# Design review: a minibinder against a pyrin domain-containing protein

The target was a pyrin domain-containing protein from Characoidei, possibly a single domain of it.

Target sequence: MNIYSDYYTALEELNAEELKRFQWHLVQGVLDGKPPMAKVKVEGVSLDETVTQLMQFYDDKVAVNVTMTALRRMNQNQLARQLDQVLISGNGPPSSPSVTCNP

Starting binder: QEEEEEGKGSKKERKKRFRLIIRIAFKILRKIQAAKGDQEVSEEIVDALLDRGYKLLASGSPNAREEAEELEREFEKLI

This is the structural model for those sequences.
């Protein structure tokens, strides 16, 4: 085995949460003046299918721009997303977070 | 209906490269976040990562996987 084999395996198994978040940004619309992607086209599909839909819906340059912007927003929203998960998973008063034991 | 021309193998390759770039970007962004902990990741680093990914996609190079791996190593130096 070598690092390249692990490299592709890890990339193909993107964190499901990250993939959902990426698709969410595509549906919300990441570029002003460009229509957002249809939820039914990207919700719950694999990364391969997401890329296919991106490149069918947008021109190559626009698709790259949309992708880059969505990834940047994911990076900027990482902390906020973690806080939202705590609140939602807490199912009520988050007054006793023992060890960020949220799922 | 939407099938690409057979002579348009470059469209298939662009899709593969685009997918690879997205996956690498996710991996690198996660590595940056993990290495920095709660520190903010420089937007300039993120932009450079994504701009290099765009150039990789646009280049049409037949060695996209190797170029993507070089990109990842370059950005690990910045972390």
């Amino acid at each position: 085995m070598n690092i390249y084999s692990d490299y592709y395996t890890a990339l193909e198994e993107l964190n499901a949460e990250e993939l959902k978040r990426f698709q969410w940004h595509l549906v919300q619309g990441v570029l002003d003046g460009k229509p957002p992607m249809a939820k039914v086209k990207v919700e719950g599909v694999s990364l391969d299918e997401t890329v296919t839909q991106l490149m069918q819906f947008y021109d190559d340059k626009v698709a790259v721009n949309v992708t880059m912007t969505a990834l940047r927003r994911m990076n900027q929203n990482q902390l906020a997303r973690q806080l939202d998960q705590v609140l939602i998973s807490g199912n009520g008063p988050p007054s006793s977070p023992s060890v960020t034991c949220n799922p | 209906q939407e099938e690409e021309e057979e002579g348009k193998g470059s469209k298939k390759e662009r899709k593969k490269r685009f997918r690879l770039i997205i996956r690498i970007a996710f991996k690198i962004l996660r590595k940056i976040q993990a290495a920095k902990g709660d520190q903010e990741v420089s937007e300039e680093i993120v932009d450079a990562l994504l701009d290099r990914g765009y150039k990789l996609l646009a280049s049409g190079s037949p060695n996209a996987r190797e170029e993507a791996e070089e990109l990842e190593r370059e950005f690990e130096k910045l972390i």

All structures and binding outcomes here come from computation, not experiment.

## Round 1: E2R/L29A

E2R/L29A decreased predicted affinity, so the starting design remained the current lead. Binder Leu29, in helix 1, had rested against target Leu71 and Asn75, while the binder's loop residue Glu2 had no lasting contact. The variant could not be placed reliably. Lost leucine packing may have contributed, but the changes were not tested separately.

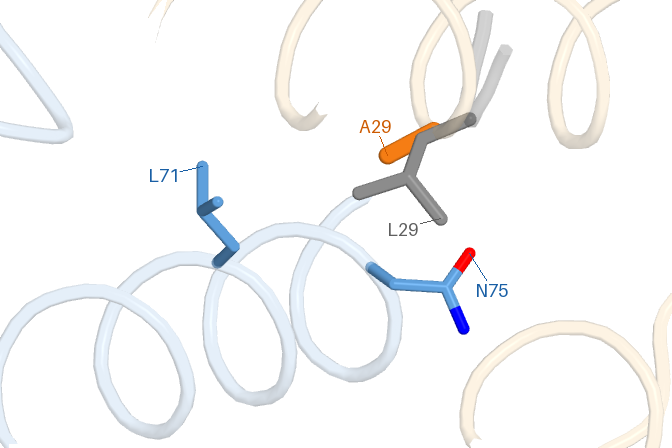
L29A overlaid on the earlier pose, with the old side chain gray, the new one orange, and target Leu71 and Asn75 blue. Dashes in these pictures mark polar contacts in a single prediction; only those that persist from model to model count as bonds in the text.

## Round 2: G53L

Predicted affinity held steady with G53L, which was not kept. Binder Gly53, in helix 2, had made no stable contact, and leucine only grazed target Met68. The binder shifted and its Leu50 reached target Arg72, with no evident net benefit.

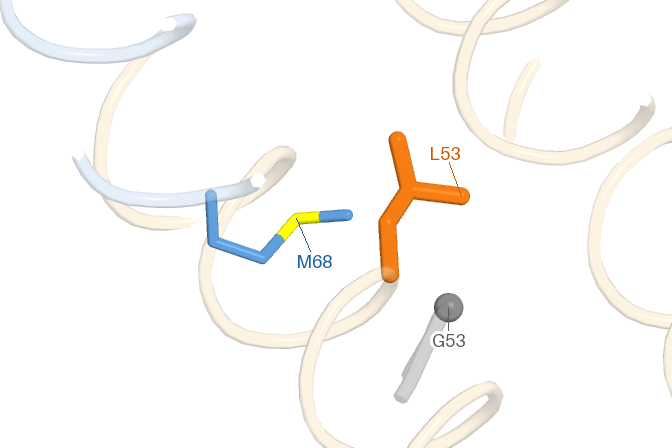
G53L beside target Met68.

## Round 3: F18Q/R23V

F18Q/R23V decreased predicted affinity and was dropped. In helix 1, binder Phe18 had filled a hydrophobic patch of target Val51, Leu54, Met55, Ala63, Val64 and Thr67, while binder Arg23 lay along target Leu11, Glu12 and Leu47. No dependable pose emerged. A polar amide probably suited the patch poorly, and valine lacks arginine's reach, so either could have been responsible.

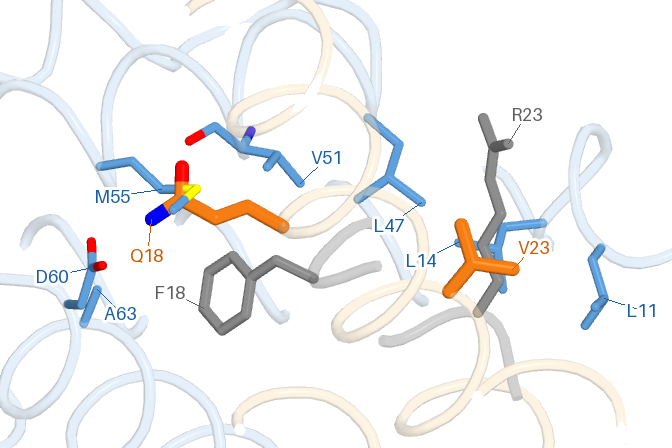
F18Q/R23V overlaid on the earlier pose, near target Leu11, Leu47, Val51 and Met55.

## Round 4: E2S/F18Y

With E2S/F18Y, predicted affinity decreased and the current lead stood. The binding mode became uncertain. Since binder Glu2 had no regular target partner, the likelier cause was tyrosine's hydroxyl, which is costly to bury in a nonpolar patch.

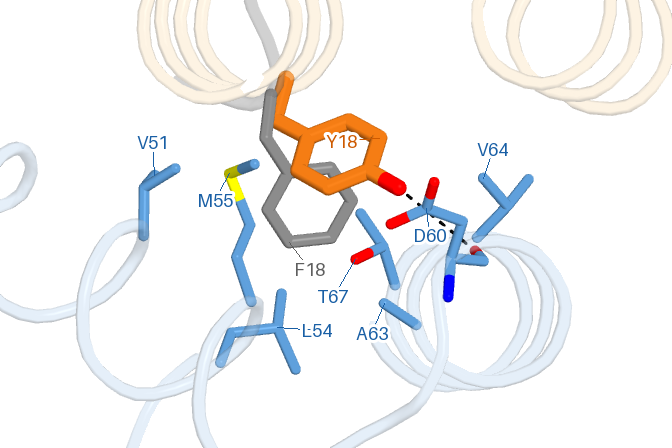
F18Y among target Val51, Leu54, Met55, Val64 and Thr67.

## Round 5: I24L/R65K

I24L/R65K left predicted affinity about the same and was set aside. Leucine at binder position 24 lost isoleucine's contact with target Leu11, and position 65, in helix 3, engaged the target in neither form. Elsewhere, binder Ala25 replaced Leu29 against target Leu71, and binder Tyr54 met target Met68, so gains and losses may have cancelled.

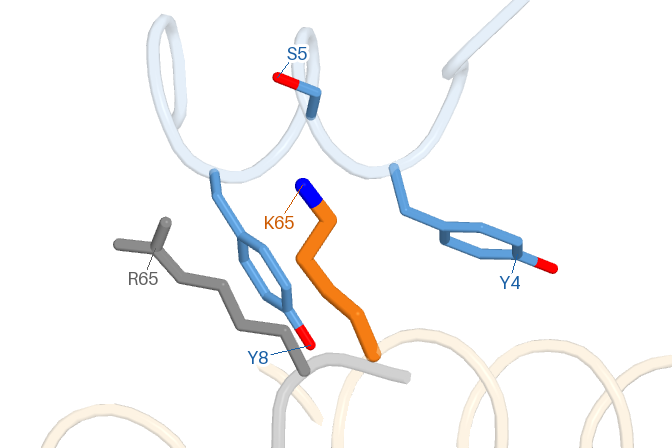
R65K near target Tyr4, Ser5 and Tyr8, with the old binder overlaid on the new pose.

## Round 6: R19Q/E69R

Predicted affinity was essentially unchanged by R19Q/E69R, and the pair was not adopted. At binder position 19, glutamine traded a salt bridge to target Asp48 for a hydrogen bond, keeping contact with target Val51 but not Leu47. A neutral polar partner apparently sufficed. Binder position 69, in helix 3, leaned on target Tyr7 with either charge.

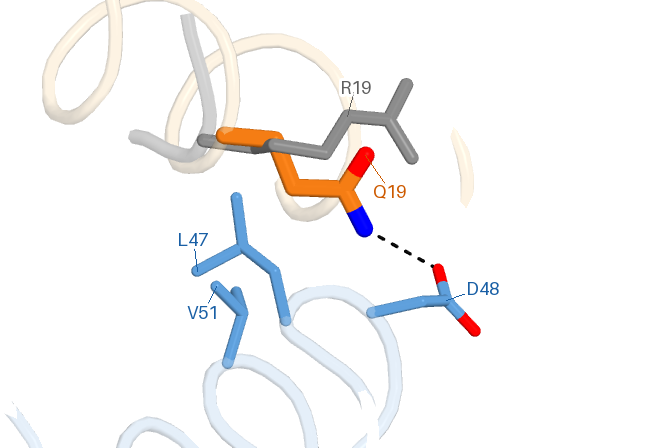
R19Q with target Leu47, Asp48 and Val51.

## Round 7: K15W/L29V

K15W/L29V brought a decrease in predicted affinity and was discarded. Binder Lys15 had lain against target Met55, and binder Leu29 against target Leu71 and Asn75. The variant had no trustworthy pose, so crowding by tryptophan and looser packing by valine both remained conjectures.

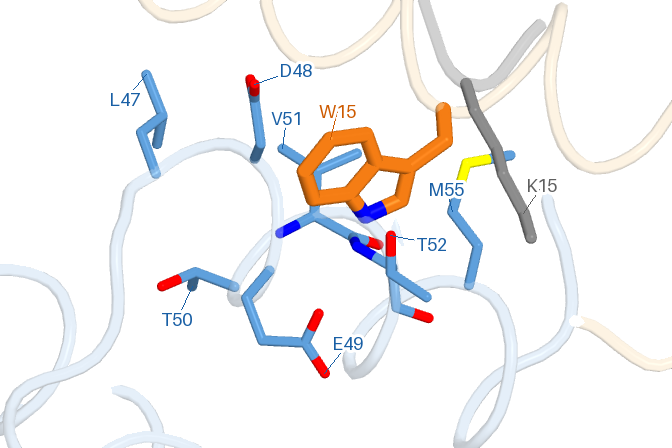
K15W overlaid on the earlier pose, near target Asp48, Val51, Thr52 and Met55.

## Round 8: L29S/R30N

After L29S/R30N, predicted affinity stayed level, and the current lead was retained. Binder Ser29 left the leucine's site and only brushed target Met68 and Arg72. Binder Asn30 gave up arginine's salt bridge to target Glu18, instead touching target Tyr8 and hydrogen-bonding to its backbone. The pose moved and binder Ile22 gained target Leu11 and Val64, which may have offset the losses.

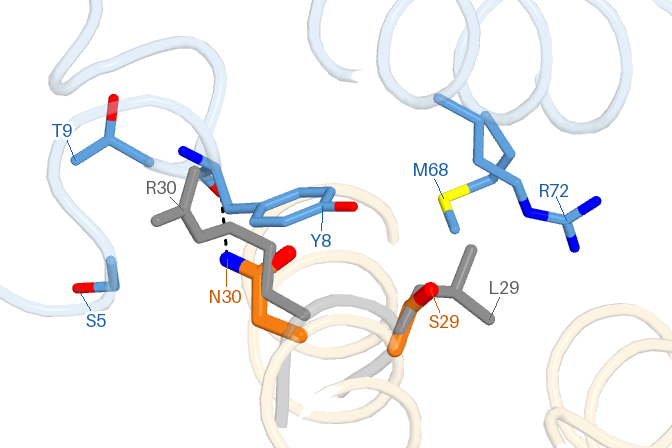
L29S/R30N near target Tyr8, Met68 and Arg72, with the old binder overlaid on the new pose.

## Round 9: F18M/L50E

F18M/L50E increased predicted affinity and became the current lead. Binder Met18 kept phenylalanine's partners except target Leu54. In helix 2, binder Leu50 had pressed on target Met68, whereas glutamate only skimmed target Val64, Asn65 and Met68. Flexible, nonpolar methionine may have fitted its patch more easily, or glutamate may have suited a partly exposed edge; neither was isolated.

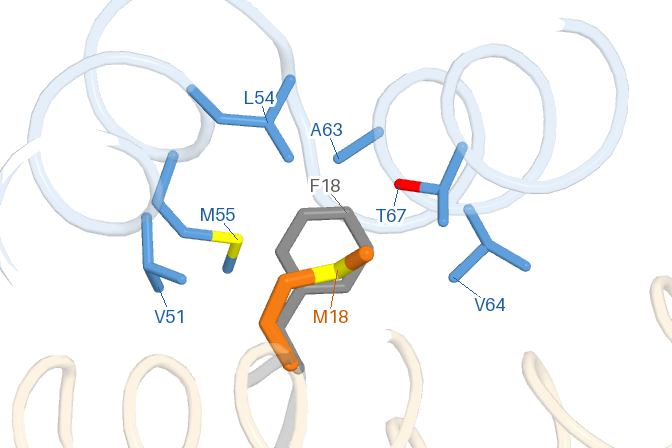
F18M among target Val51, Leu54, Met55, Ala63, Val64 and Thr67.

## Round 10: R17Q/I21Q

Predicted affinity decreased with R17Q/I21Q, which was not carried forward. In helix 1, binder Arg17 had no persistent contact and binder Ile21 was just within reach of target Met68. These sparse contacts did not explain why the variant lacked a reliable pose.

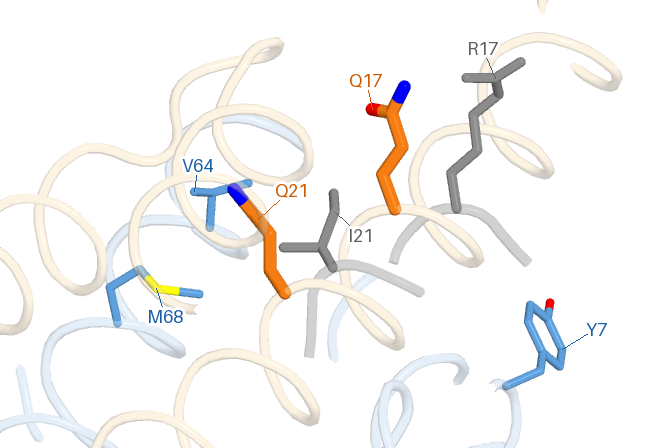
R17Q/I21Q near target Tyr7, Val64 and Met68.

## Round 11: R17H/A64M

R17H/A64M decreased predicted affinity sharply and was rejected. Neither binder Arg17 nor Ala64, in helix 3, had steadily touched the target, and the variant's placement was uncertain. Another setback on replacing Arg17 suggested a role for it, although the bulkier methionine could also have disturbed the binder's fold.

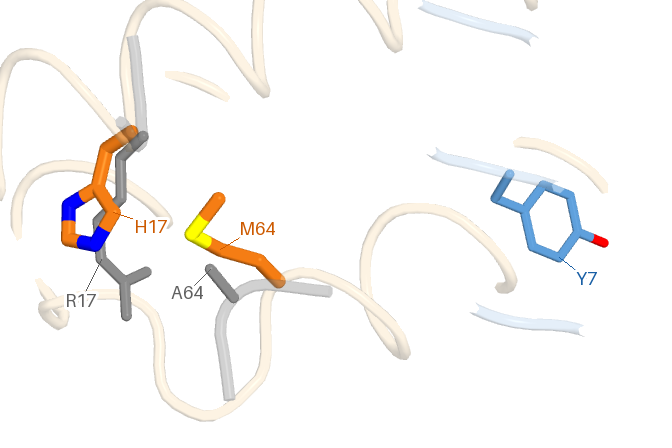
R17H/A64M near target Tyr7.

## Round 12: D38N/Y54W

The current lead was kept after D38N/Y54W decreased predicted affinity. Binder loop residue Asp38 had rested on target Gln82, while asparagine only grazed it and Leu79. Binder position 54, in helix 2, moved from target Asp60 and Lys61 to Val64.

Binder Lys11 gained a hydrogen bond to the backbone of target Met55, but binder Arg19, Ala25 and Gln33 lost their respective contacts with target Leu47, Met68 and Asn75. The large indole may have unsettled helix 1, though the loop change could have contributed.

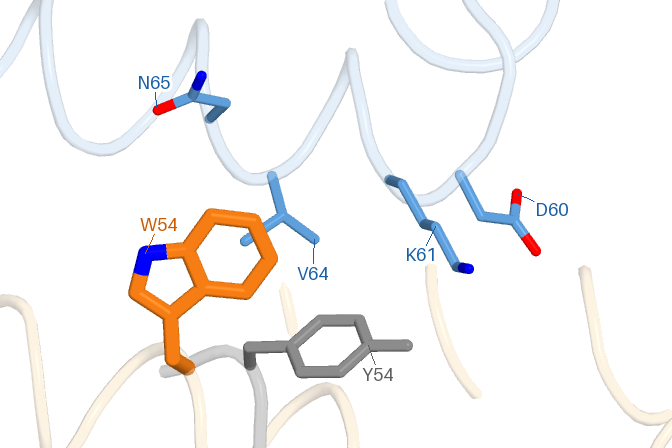
Y54W with target Asp60, Lys61, Val64 and Asn65.

## Round 13: Y54I/E69R

Predicted affinity increased with Y54I/E69R, and both changes joined the current lead. Binder Ile54 kept target Lys61 and exchanged Asp60 for Val64, a natural partner for a compact aliphatic group. The gain came although binder Phe26 lost target Leu71 and binder Gln33 lost its hydrogen bond to target Asn75. Binder position 69 had no stable contact before or after, making isoleucine the more plausible, though unproven, cause.

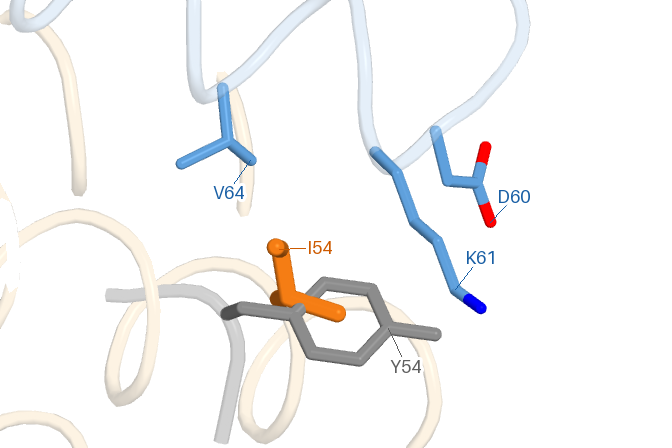
Y54I with target Asp60, Lys61 and Val64.

## Round 14: E40R/L57Q

E40R/L57Q decreased predicted affinity and went no further. Binder loop position 40 lost target Leu79. Binder Gln57, in helix 2, still met target Asp60 and Val64, but presumably matched the valine less well than leucine had.

Binder Gln33, Gln39 and Glu43 gained target Gln78, Leu79 and Gln76, respectively. That apparently did not compensate for helix 1, where binder Lys15 and Arg19 lost target Val51 and Leu47, and binder Arg23 lost its hydrogen bond to the backbone of target Leu11.

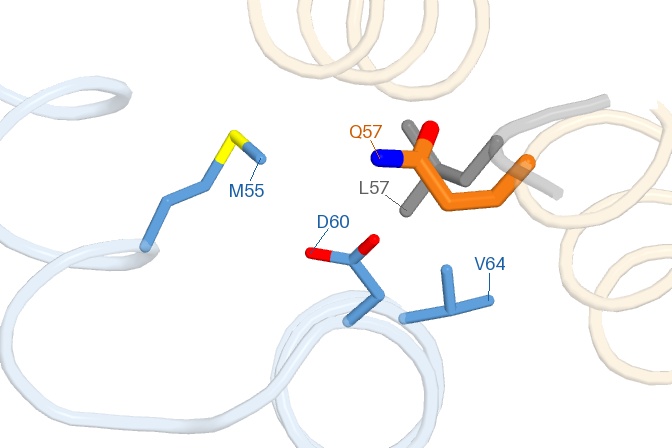
L57Q with target Met55, Asp60 and Val64.

## Round 15: P62A

P62A produced a large increase in predicted affinity and became the current lead. Binder position 62, in helix 3, had no lasting target contact as either residue. However, binder Glu13 and Arg17 now lay against target Tyr4, with Glu13 also hydrogen-bonding to it, while binder Lys15 lost a hydrogen bond to target Thr52. The effect was probably indirect: alanine relieves proline's backbone constraint, which may have let the helices settle differently.

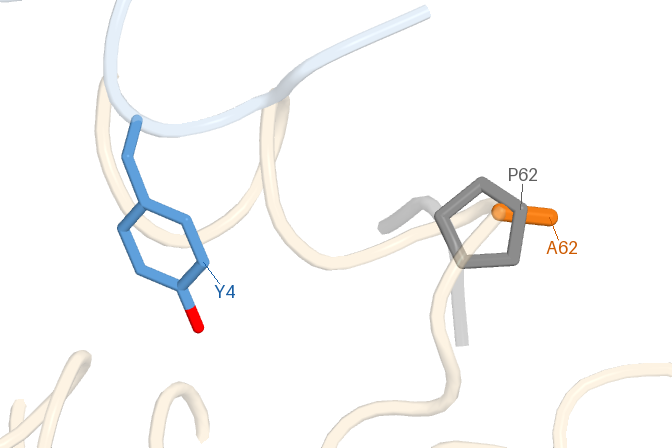
P62A with target Tyr4.

## Round 16: I32V

Predicted affinity decreased steeply with I32V, so the current lead stood. Binder Ile32, in helix 1, had lightly touched target Asn75 and Gln78, and valine reached only Asn75. So small a difference in contacts did not account for so large a loss.

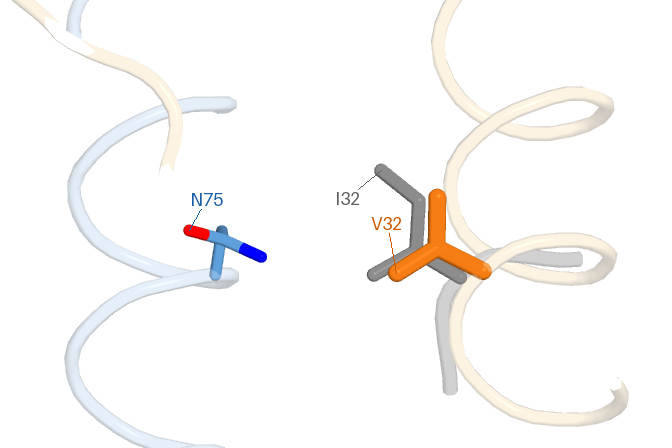
I32V beside target Asn75.

## The resulting design

The best design came from round 15 and carried F18M/L50E/Y54I/P62A/E69R. Its predicted affinity was far above that of the start, and its interface was modelled with confidence.

Final binder: QEEEEEGKGSKKERKKRMRLIIRIAFKILRKIQAAKGDQEVSEEIVDALEDRGIKLLASGSANAREEARELEREFEKLI

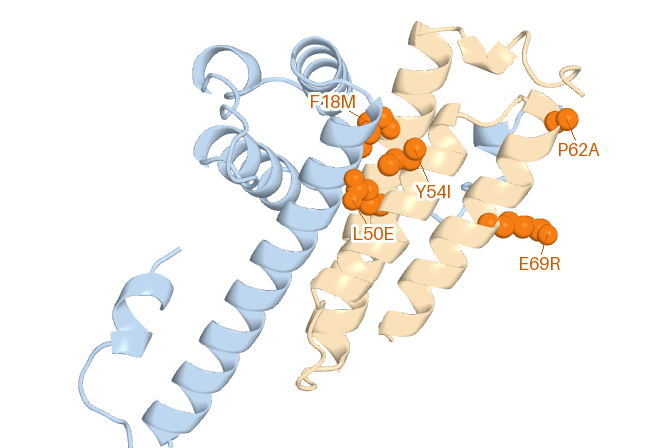
The final complex, with the target pale blue, the binder pale orange, and side chains that differ from the start as orange spheres.

## What this target wants from a binder

The predictions favored a hydrophobic face on binder helix 1. Binder Met18 occupied the patch around target Val51, Met55 and Val64, binder Ile22 and Phe26 covered target Leu14 and Phe22, and binder Leu29 met target Leu71 and Met74. Position 18 appeared to need a nonpolar side chain, whereas serine at 29 was tolerated alongside R30N in a shifted pose.

Binder arginines flanked this face and paired with target acids: Arg14 with Asp60, Arg19 with Glu13 and Asp48, Arg23 with Glu13, and Arg30 with Glu18. Those at 19 and 30 were replaceable in the combinations tried. Binder Glu13 and Arg17 extended the interface to target Tyr4.

On helix 2, the models favored aliphatic side chains at binder positions 54 and 57 against target Val64, with glutamate accepted at 50. Binder Val46, Leu49 and helix 3's Phe75 covered target Met68, and the backbone of the binder's 39–41 loop hydrogen-bonded to target Arg72 and Asn75. Alanine in place of binder Pro62 was the only gain traced to a single change.

The predictions argued most directly against shortening binder Ile32 to valine. From paired changes, and so less certainly, they also disfavored glutamine or tyrosine at 18, replacing Arg17, tryptophan at 15 or 54, alanine or valine at 29, and glutamine at 57. Having little contact with the target did not make a position safe to change.